The target was a bacterial kinase, or possibly one domain of it. Its binding site combined helical surfaces with neighbouring loops and was rich in proline, alanine and other nonpolar residues, interspersed with charged side chains.

Target sequence: MLIVLSGLPGSGKTTVARELVGRLSAVYLRIDAIEQALVSAKVLAGEVGPAGYEVAYALARSNLALGLTVVADCVNPLPVTREAWRAVAASASSRVLEVEIGCSDVAEHRRRVELRAPDIPGHALPDWASVLRHNYAPWTTDRLVIDTATVGAAEAAQRIVAAART

Starting sequence of the 89-residue minibinder: REEFFVFFFDLDDLPSDPMVDVDVDDDNNIIIIRIYINGEFVEEIEIDIDDEGEDVVATFEDSDGDEYKVRAPYYDGWVWILLRRIRRR

Backbone model:
Amino acid sequence: MLIVLSGLPGSGKTTVARELVGRLSAVYLRIDAIEQALVSAKVLAGEVGPAGYEVAYALARSNLALGLTVVADCVNPLPVTREAWRAVAASASSRVLEVEIGCSDVAEHRRRVELRAPDIPGHALPDWASVLRHNYAPWTTDRLVIDTATVGAAEAAQRIVAAART
Amino acid sequence: REEFFVFFFDLDDLPSDPMVDVDVDDDNNIIIIRIYINGEFVEEIEIDIDDEGEDVVATFEDSDGDEYKVRAPYYDGWVWILLRRIRRR
């Protein structure tokens, strides 16, 4: 089964992902880490662009085909990126659970973005202005919505596990 | 079984992928994507660079009658193309 965690930087996605992967023993694909590895390897002619998603789709497809549960952790900002995740799961005859993670408390979201420490070597964290400028398309399809302003990471992970079992 | 292809292009470094050809019409501020299936031209779509994040979606057939769906937004200096075969003849 594929579980896709979607949301803006600072929404609590990675904290929820860590709780979730521990409960499911899933393969964890963090797109920020893939992108930073590509940048650090200096094998790209230019900017990373969507290359991190392409690598993540390929890895997810392979692991799903082996019968493993995969947790993808990404912004997932566009209908095309979301449809591609659905196509990955379908190509492996696997179920997909789409999760949107946000923080409805704007002041707390800003605080998280501004106070967050880097946890990927070499990775530059976005500032609040870049989060506000992010082109994040509204969701027009069904998804599980988690608001980390009101729901802690352990409870969020329990809700996602429960939805995965239905 | 669903089959899909994902392509992406930097506008500053246009691809030579035989499945798609990408061109920029600077005069009209549009990106032109030409789609080839089995070496034959089947569909052309246009993306307005000023409509960043807007989906361009089309459904078309190849010469064998197979149906395809394409979704191709422009976003942050990149074009994403998701091409799927949705029906076999």

The starting binder met this site mainly through its β-strands. Its Phe8, Trp78 and Trp80 gathered around target Pro50, its Tyr75 lay against the target loop containing Pro77 and Leu78, and its Lys69, Arg71 and Arg84 formed salt bridges with target Glu83. Each round introduced mutations into the best design so far, called the baseline. All structures and binding outcomes described here came from computation, and none was measured experimentally.

## Round 1: F4M + W80I

Binder Phe4 had rested on target Ala87 and Ser91, and binder Trp80 on target Pro50, Tyr53 and Thr81. Replacing both rings with aliphatic side chains was predicted to weaken binding, and the baseline stood. No reliable bound structure emerged. Isoleucine may have covered too little of the surface under the tryptophan, although the two mutations were not separated.

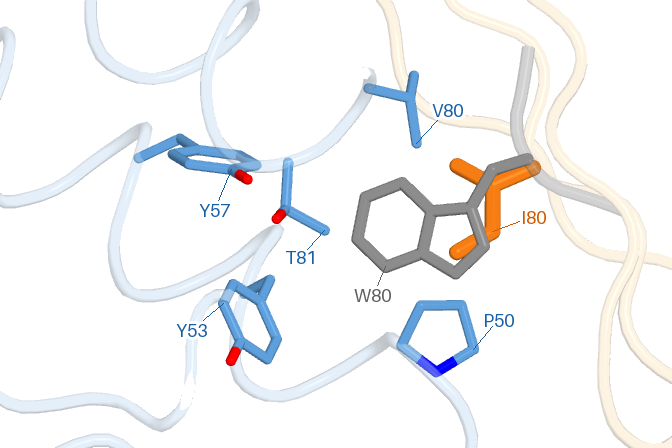
W80I overlaid on the earlier pose near target Pro50, Tyr53 and Thr81, with the old side chain gray, the new one orange and target residues blue. In every panel, a dashed line is a polar contact in that particular model; only those that persist from model to model count as bonds in the text.

## Round 2: F8W + Y75H

These mutations enlarged binder Phe8, which touched target Pro50 and Glu54, and shrank binder Tyr75, which contacted target Pro77, Leu78 and Asn135 and hydrogen-bonded to His134. The variant was expected to be a weaker binder and was dropped. Its placement was uncertain, so crowding by tryptophan and poorer packing by the more polar histidine both remained possible causes.

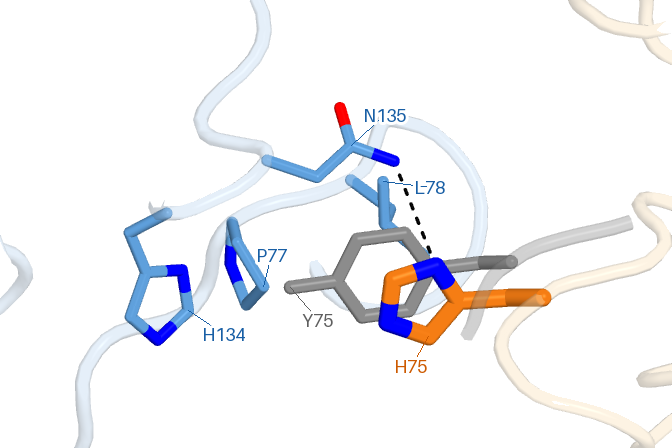
Y75H beside target Pro77, Leu78, His134 and Asn135.

## Round 3: P73Y + W78L

Binder Pro73 had sat against target Val80, while binder Trp78 covered target Gly49 and Pro50. This pair was expected to hurt binding and was not kept. The new contacts could not be assigned. A flat indole suits the exposed backbone and ring of a glycine-proline loop, so leucine may have fitted less well, or tyrosine may have been too bulky at position 73.

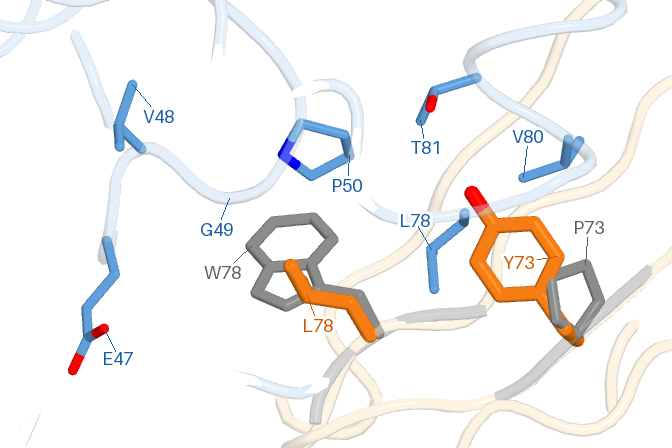
W78L and P73Y overlaid on the earlier pose, with target Gly49, Pro50, Leu78 and Val80.

## Round 4: L82T

Leu82, on the same binder strand as Trp80, had contacted target Val80, Glu83 and Ala84. Threonine here was predicted to weaken binding, so leucine stayed. The variant had no well-defined position on the target. Because the mutation was made alone, it suggested that this helical patch needed more nonpolar reach than a short, hydroxyl-bearing side chain provided.

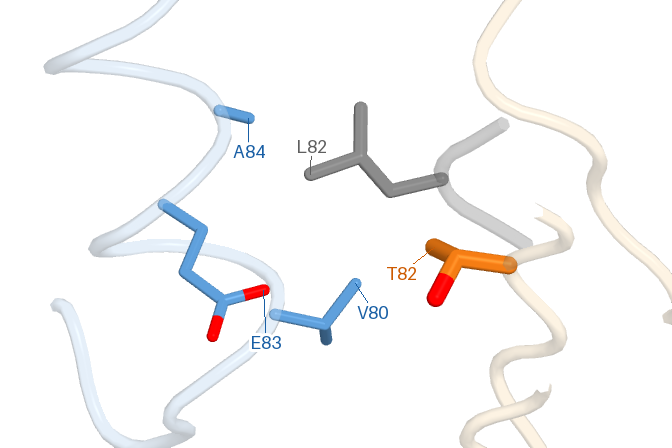
L82T with target Val80, Glu83 and Ala84.

## Round 5: F4Y + D76R

A hydroxyl was added to binder Phe4, next to target Ala87 and Ser91, and the charge was reversed at binder Asp76, a loop residue without a persistent target contact. The result was expected to be a stronger binder and became the baseline. Neither new side chain engaged the target consistently, and binder Tyr75 lost its hydrogen bond to target His134. The contacts therefore did not explain the gain.

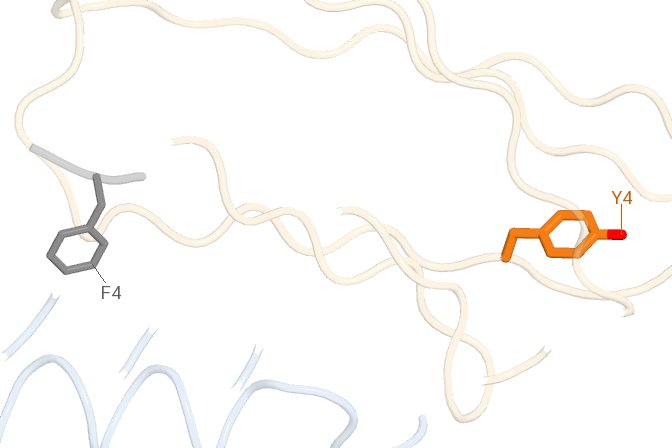
F4Y with the old binder overlaid on the new pose and no target residue near enough to draw.

## Round 6: F7Q + W78L

The replacement of binder Trp78, over target Gly49 and Pro50, was now paired with glutamine at binder Phe7, a strand residue with no regular target partner. Binding was predicted to weaken greatly, and the variant was discarded. The complex could not be modelled reliably. Two setbacks involving W78L pointed to a need for the indole, though neither isolated it.

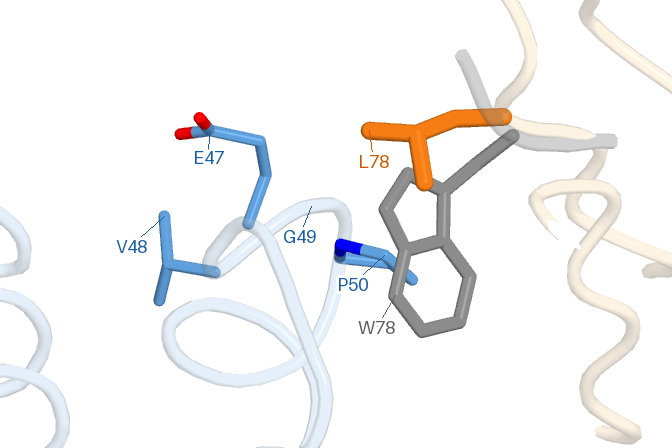
W78L overlaid on the earlier pose beside target Glu47, Val48, Gly49 and Pro50.

## Round 7: R76K + L82S

Binder Arg76 had made no lasting target contact, whereas binder Leu82 lay on target Glu83 and Ala84. The variant was expected to be a much weaker binder and was set aside. No clear binding mode was found. Lysine preserved the loop's charge, making serine the likelier cause, in keeping with the earlier result for threonine at position 82.

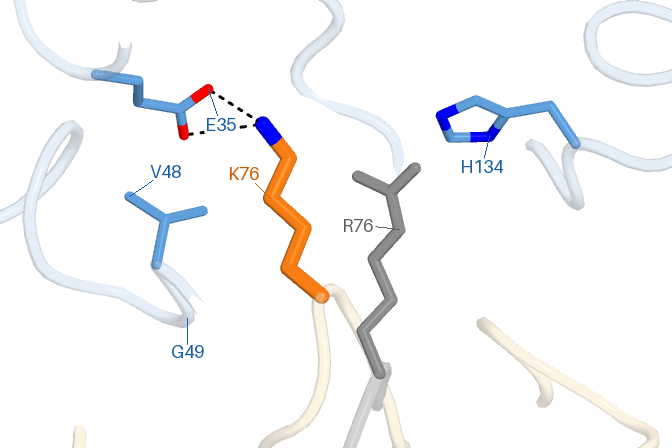
R76K with target Glu35, Val48, Gly49 and His134.

## Round 8: L11V + Y75R

Valine replaced binder Leu11, a loop residue that did not steadily touch the target, and arginine replaced binder Tyr75, against target Pro77, Leu78 and Asn135. Together they were expected to hurt binding severely, leaving the baseline unchanged. The bound geometry was unresolved. A flexible, charged side chain was plausibly a poor substitute for a ring lying on proline and leucine, but valine may also have contributed.

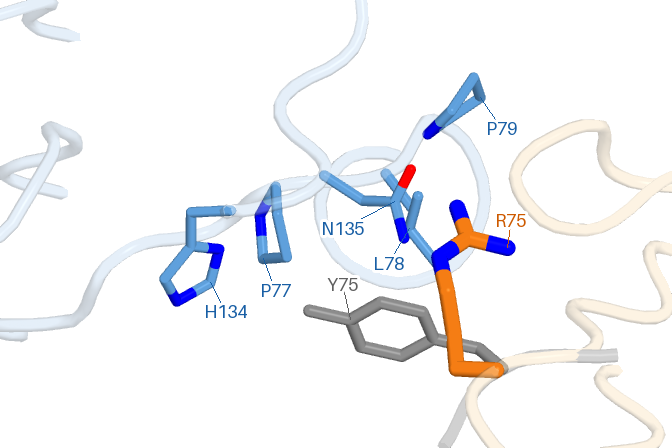
Y75R overlaid on the earlier pose among target Pro77, Leu78, Pro79, His134 and Asn135.

## Round 9: L11N + R76D

Neither Leu11 nor Arg76 of the binder had a stable target contact, and R76D restored the starting residue. A large loss of binding strength was predicted, so neither mutation was retained. There was no dependable complex to explain it. The reversal may have undone an electrostatic benefit from round 5, or asparagine may have disturbed the binder's own packing.

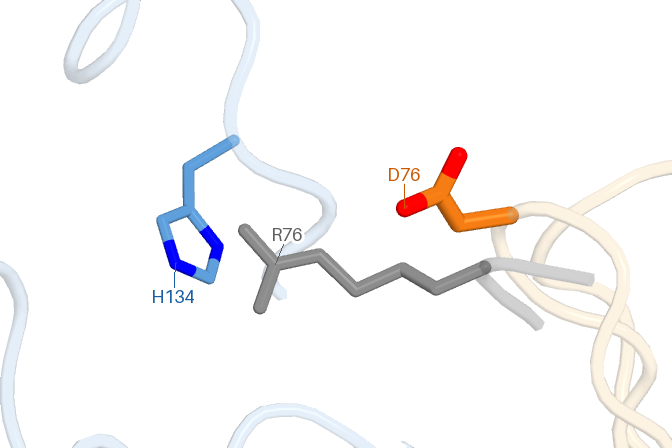
R76D overlaid on the earlier pose near target His134.

## Round 10: D10N + P73F

Binder Asp10 had no consistent partner on the target, while binder Pro73 fitted against target Leu78 and Val80. The pair was predicted to weaken binding sharply and was rejected. No trustworthy interface was obtained. As with tyrosine in round 3, a large ring at position 73 may have held the surfaces apart, although each had come with a second mutation.

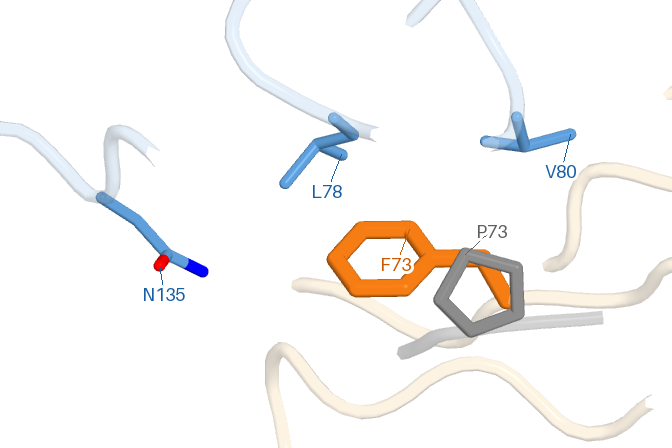
P73F with target Leu78, Val80 and Asn135.

## Round 11: P73A

Binder Pro73, still against target Leu78 and Val80, was changed to alanine. This was predicted to strengthen binding and was carried forward. Ala73 only grazed those residues, but the binder repositioned: its Tyr75 regained the hydrogen bond to target His134, and its Arg76 came to rest on that histidine. Binder Arg71 also approached target Arg86, a potentially repulsive pairing. Proline fits poorly in most β-strands, so alanine may have relaxed the backbone while remaining small enough for a close approach.

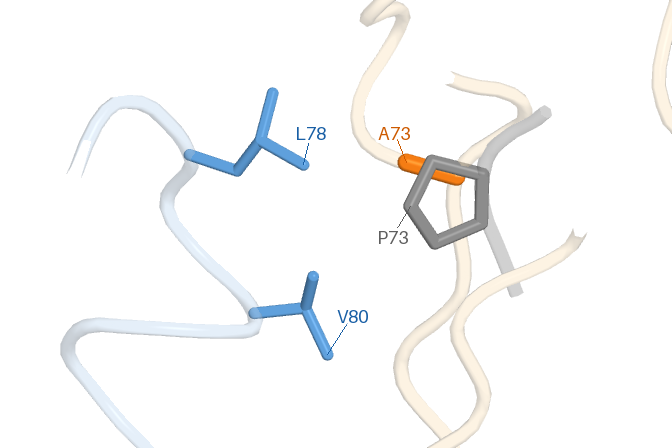
P73A beside target Leu78 and Val80.

## Round 12: L11I

Binder Leu11, which lacked a sustained target contact, was exchanged for its isomer. Predicted binding was essentially unchanged, and the baseline kept leucine. Isoleucine likewise formed no persistent contact, suggesting that this loop position tolerated a hydrophobic residue of equal size.

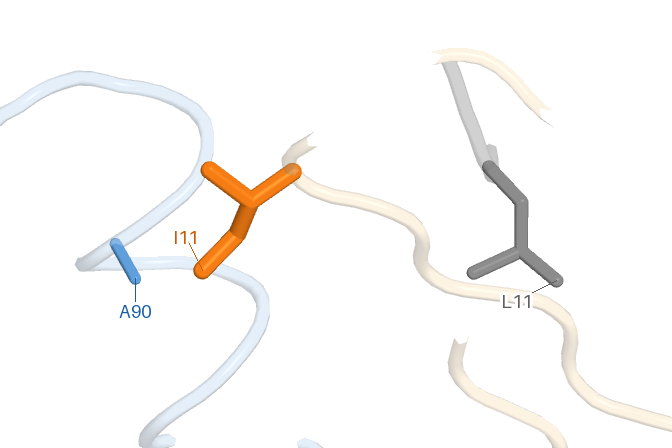
L11I near target Ala90, with the old binder overlaid on the new pose.

## Round 13: K69R + R76F

Binder Lys69 had formed a salt bridge with target Glu83, and binder Arg76 had leaned on target His134. The combination was expected to hurt binding and was not adopted. Arg69 kept the salt bridge, and binder Arg84 added packing against Glu83, but Phe76 merely brushed target Arg133. Loss of the His134 contact or of the loop's positive charge seemed the likelier cause, without excluding a cost from K69R.

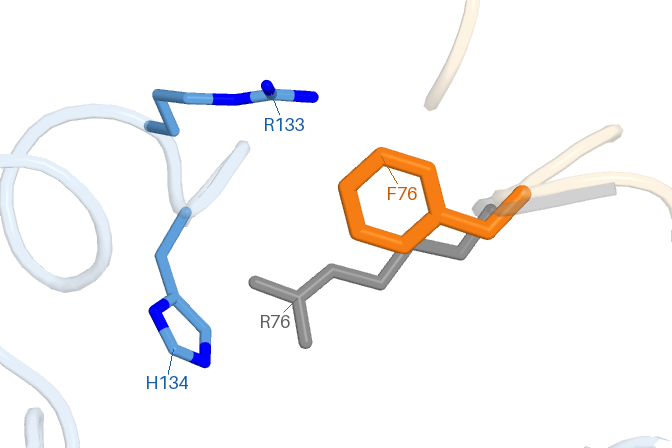
R76F with target Arg133 and His134.

## Round 14: F5Q + G53A

In this baseline, binder Phe5 contacted target Pro50 and Glu54, and binder Gly53, in a loop, lightly touched target Leu78. The variant was expected to bind about equally well and was not carried forward. Gln5 gave up the ring's contacts, while binder Phe7 met target Glu54 and binder Ala53 skimmed target Leu78, Asn135 and Ala137. These gains may have offset the loss.

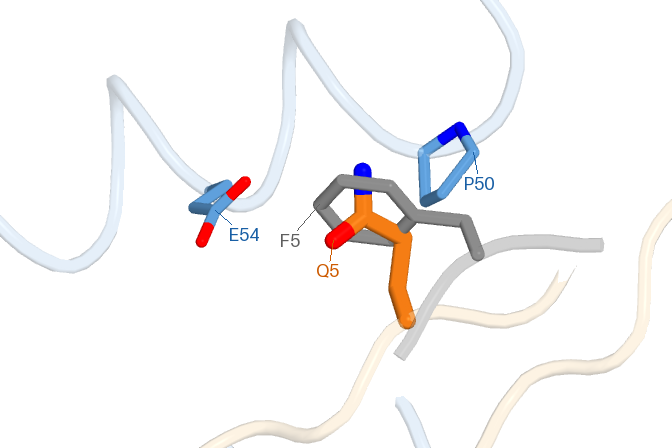
F5Q beside target Pro50 and Glu54.

## Round 15: D17N + E54G

Two acidic loop residues of the binder, Asp17 and Glu54, were neutralized; neither had engaged the target steadily. The mutations were expected to help binding, and both entered the baseline. The new residues also lacked stable contacts, but the binder moved. Its Arg1 hydrogen-bonded to the backbone of target Ser91, and its Tyr4 settled on target Ala87 and Val88. Meanwhile, binder Arg76 left target His134, and binder Trp80 lost a contact with target Leu78. Reduced negative charge or a more flexible loop may have allowed the shift, but neither mutation could be credited alone.

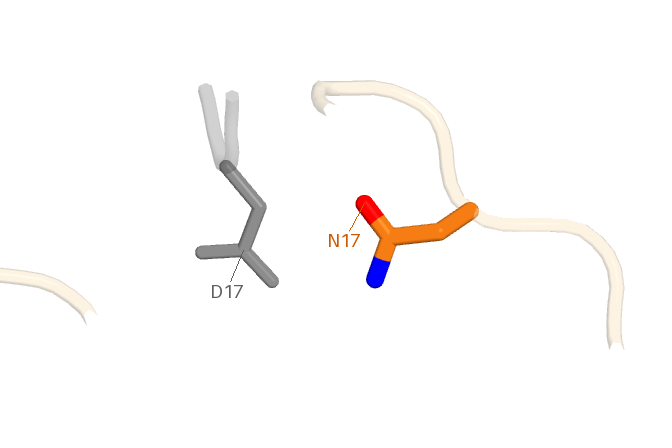
D17N with the old binder overlaid on the new pose and no target residue within drawing distance.

## Round 16: D55Y + W78V

Binder Asp55 had reached from a loop to target Pro79, and binder Trp78 still covered target Gly49 and Pro50. This variant was expected to be a far weaker binder and was dropped. It could not be placed on the target with any certainty. Valine, like leucine, probably failed to replace the broad indole surface, although added bulk at position 55 may also have interfered.

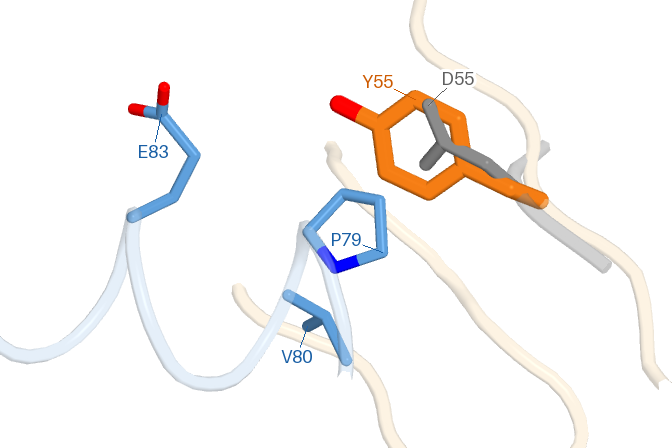
D55Y with target Pro79, Val80 and Glu83.

## Final design and preferences of the site

The best design was that of round 15, carrying F4Y + D17N + E54G + P73A + D76R. It had a well-defined modelled interface and was expected to be a much stronger binder than the starting design.

Final sequence: REEYFVFFFDLDDLPSNPMVDVDVDDDNNIIIIRIYINGEFVEEIEIDIDDEGGDVVATFEDSDGDEYKVRAAYYRGWVWILLRRIRRR

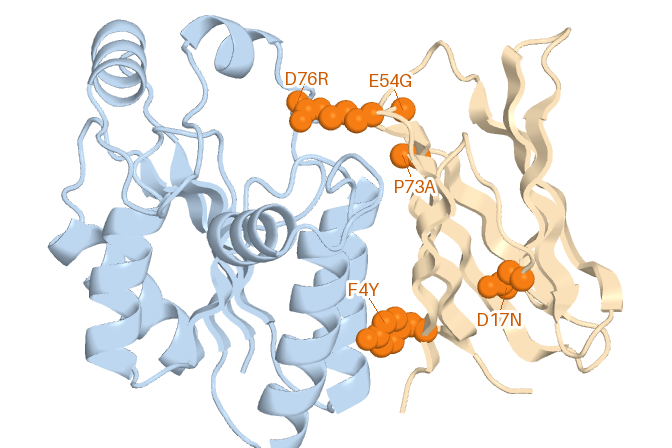
The final complex, with the target pale blue, the binder pale orange and side chains that differ from the start as orange spheres.

The predictions favored aromatic side chains over the target's proline-containing loops: binder Phe8, Trp78 and Trp80 around target Pro50, and binder Tyr75 on target Pro77, Leu78 and Asn135. Every variant that altered one of these was predicted to bind more weakly, although each also carried a second mutation. Single mutations gave firmer evidence at two binder positions, favoring nonpolar leucine over threonine at 82, against target Glu83 and Ala84, and alanine over proline at 73.

Binder Lys69, Arg71 and Arg84 still supplied positive charge around target Glu83, though removing that charge was never tested. Binder Asp55 touched target Pro79, and binder Arg1, Glu2 and Tyr4 extended the interface along the target helix from Ala87 to Ser91. Two of the three gains came with the removal of acidic residues from binder loops, suggesting a preference for less negative charge even outside the direct contacts.

Overall, the predictions favored preserving the aromatic and basic core of the interface while adjusting the residues around it. They argued against aliphatic replacements for the binder's two tryptophans, small polar residues at position 82, large rings at position 73 and, more tentatively, giving up arginine at position 76.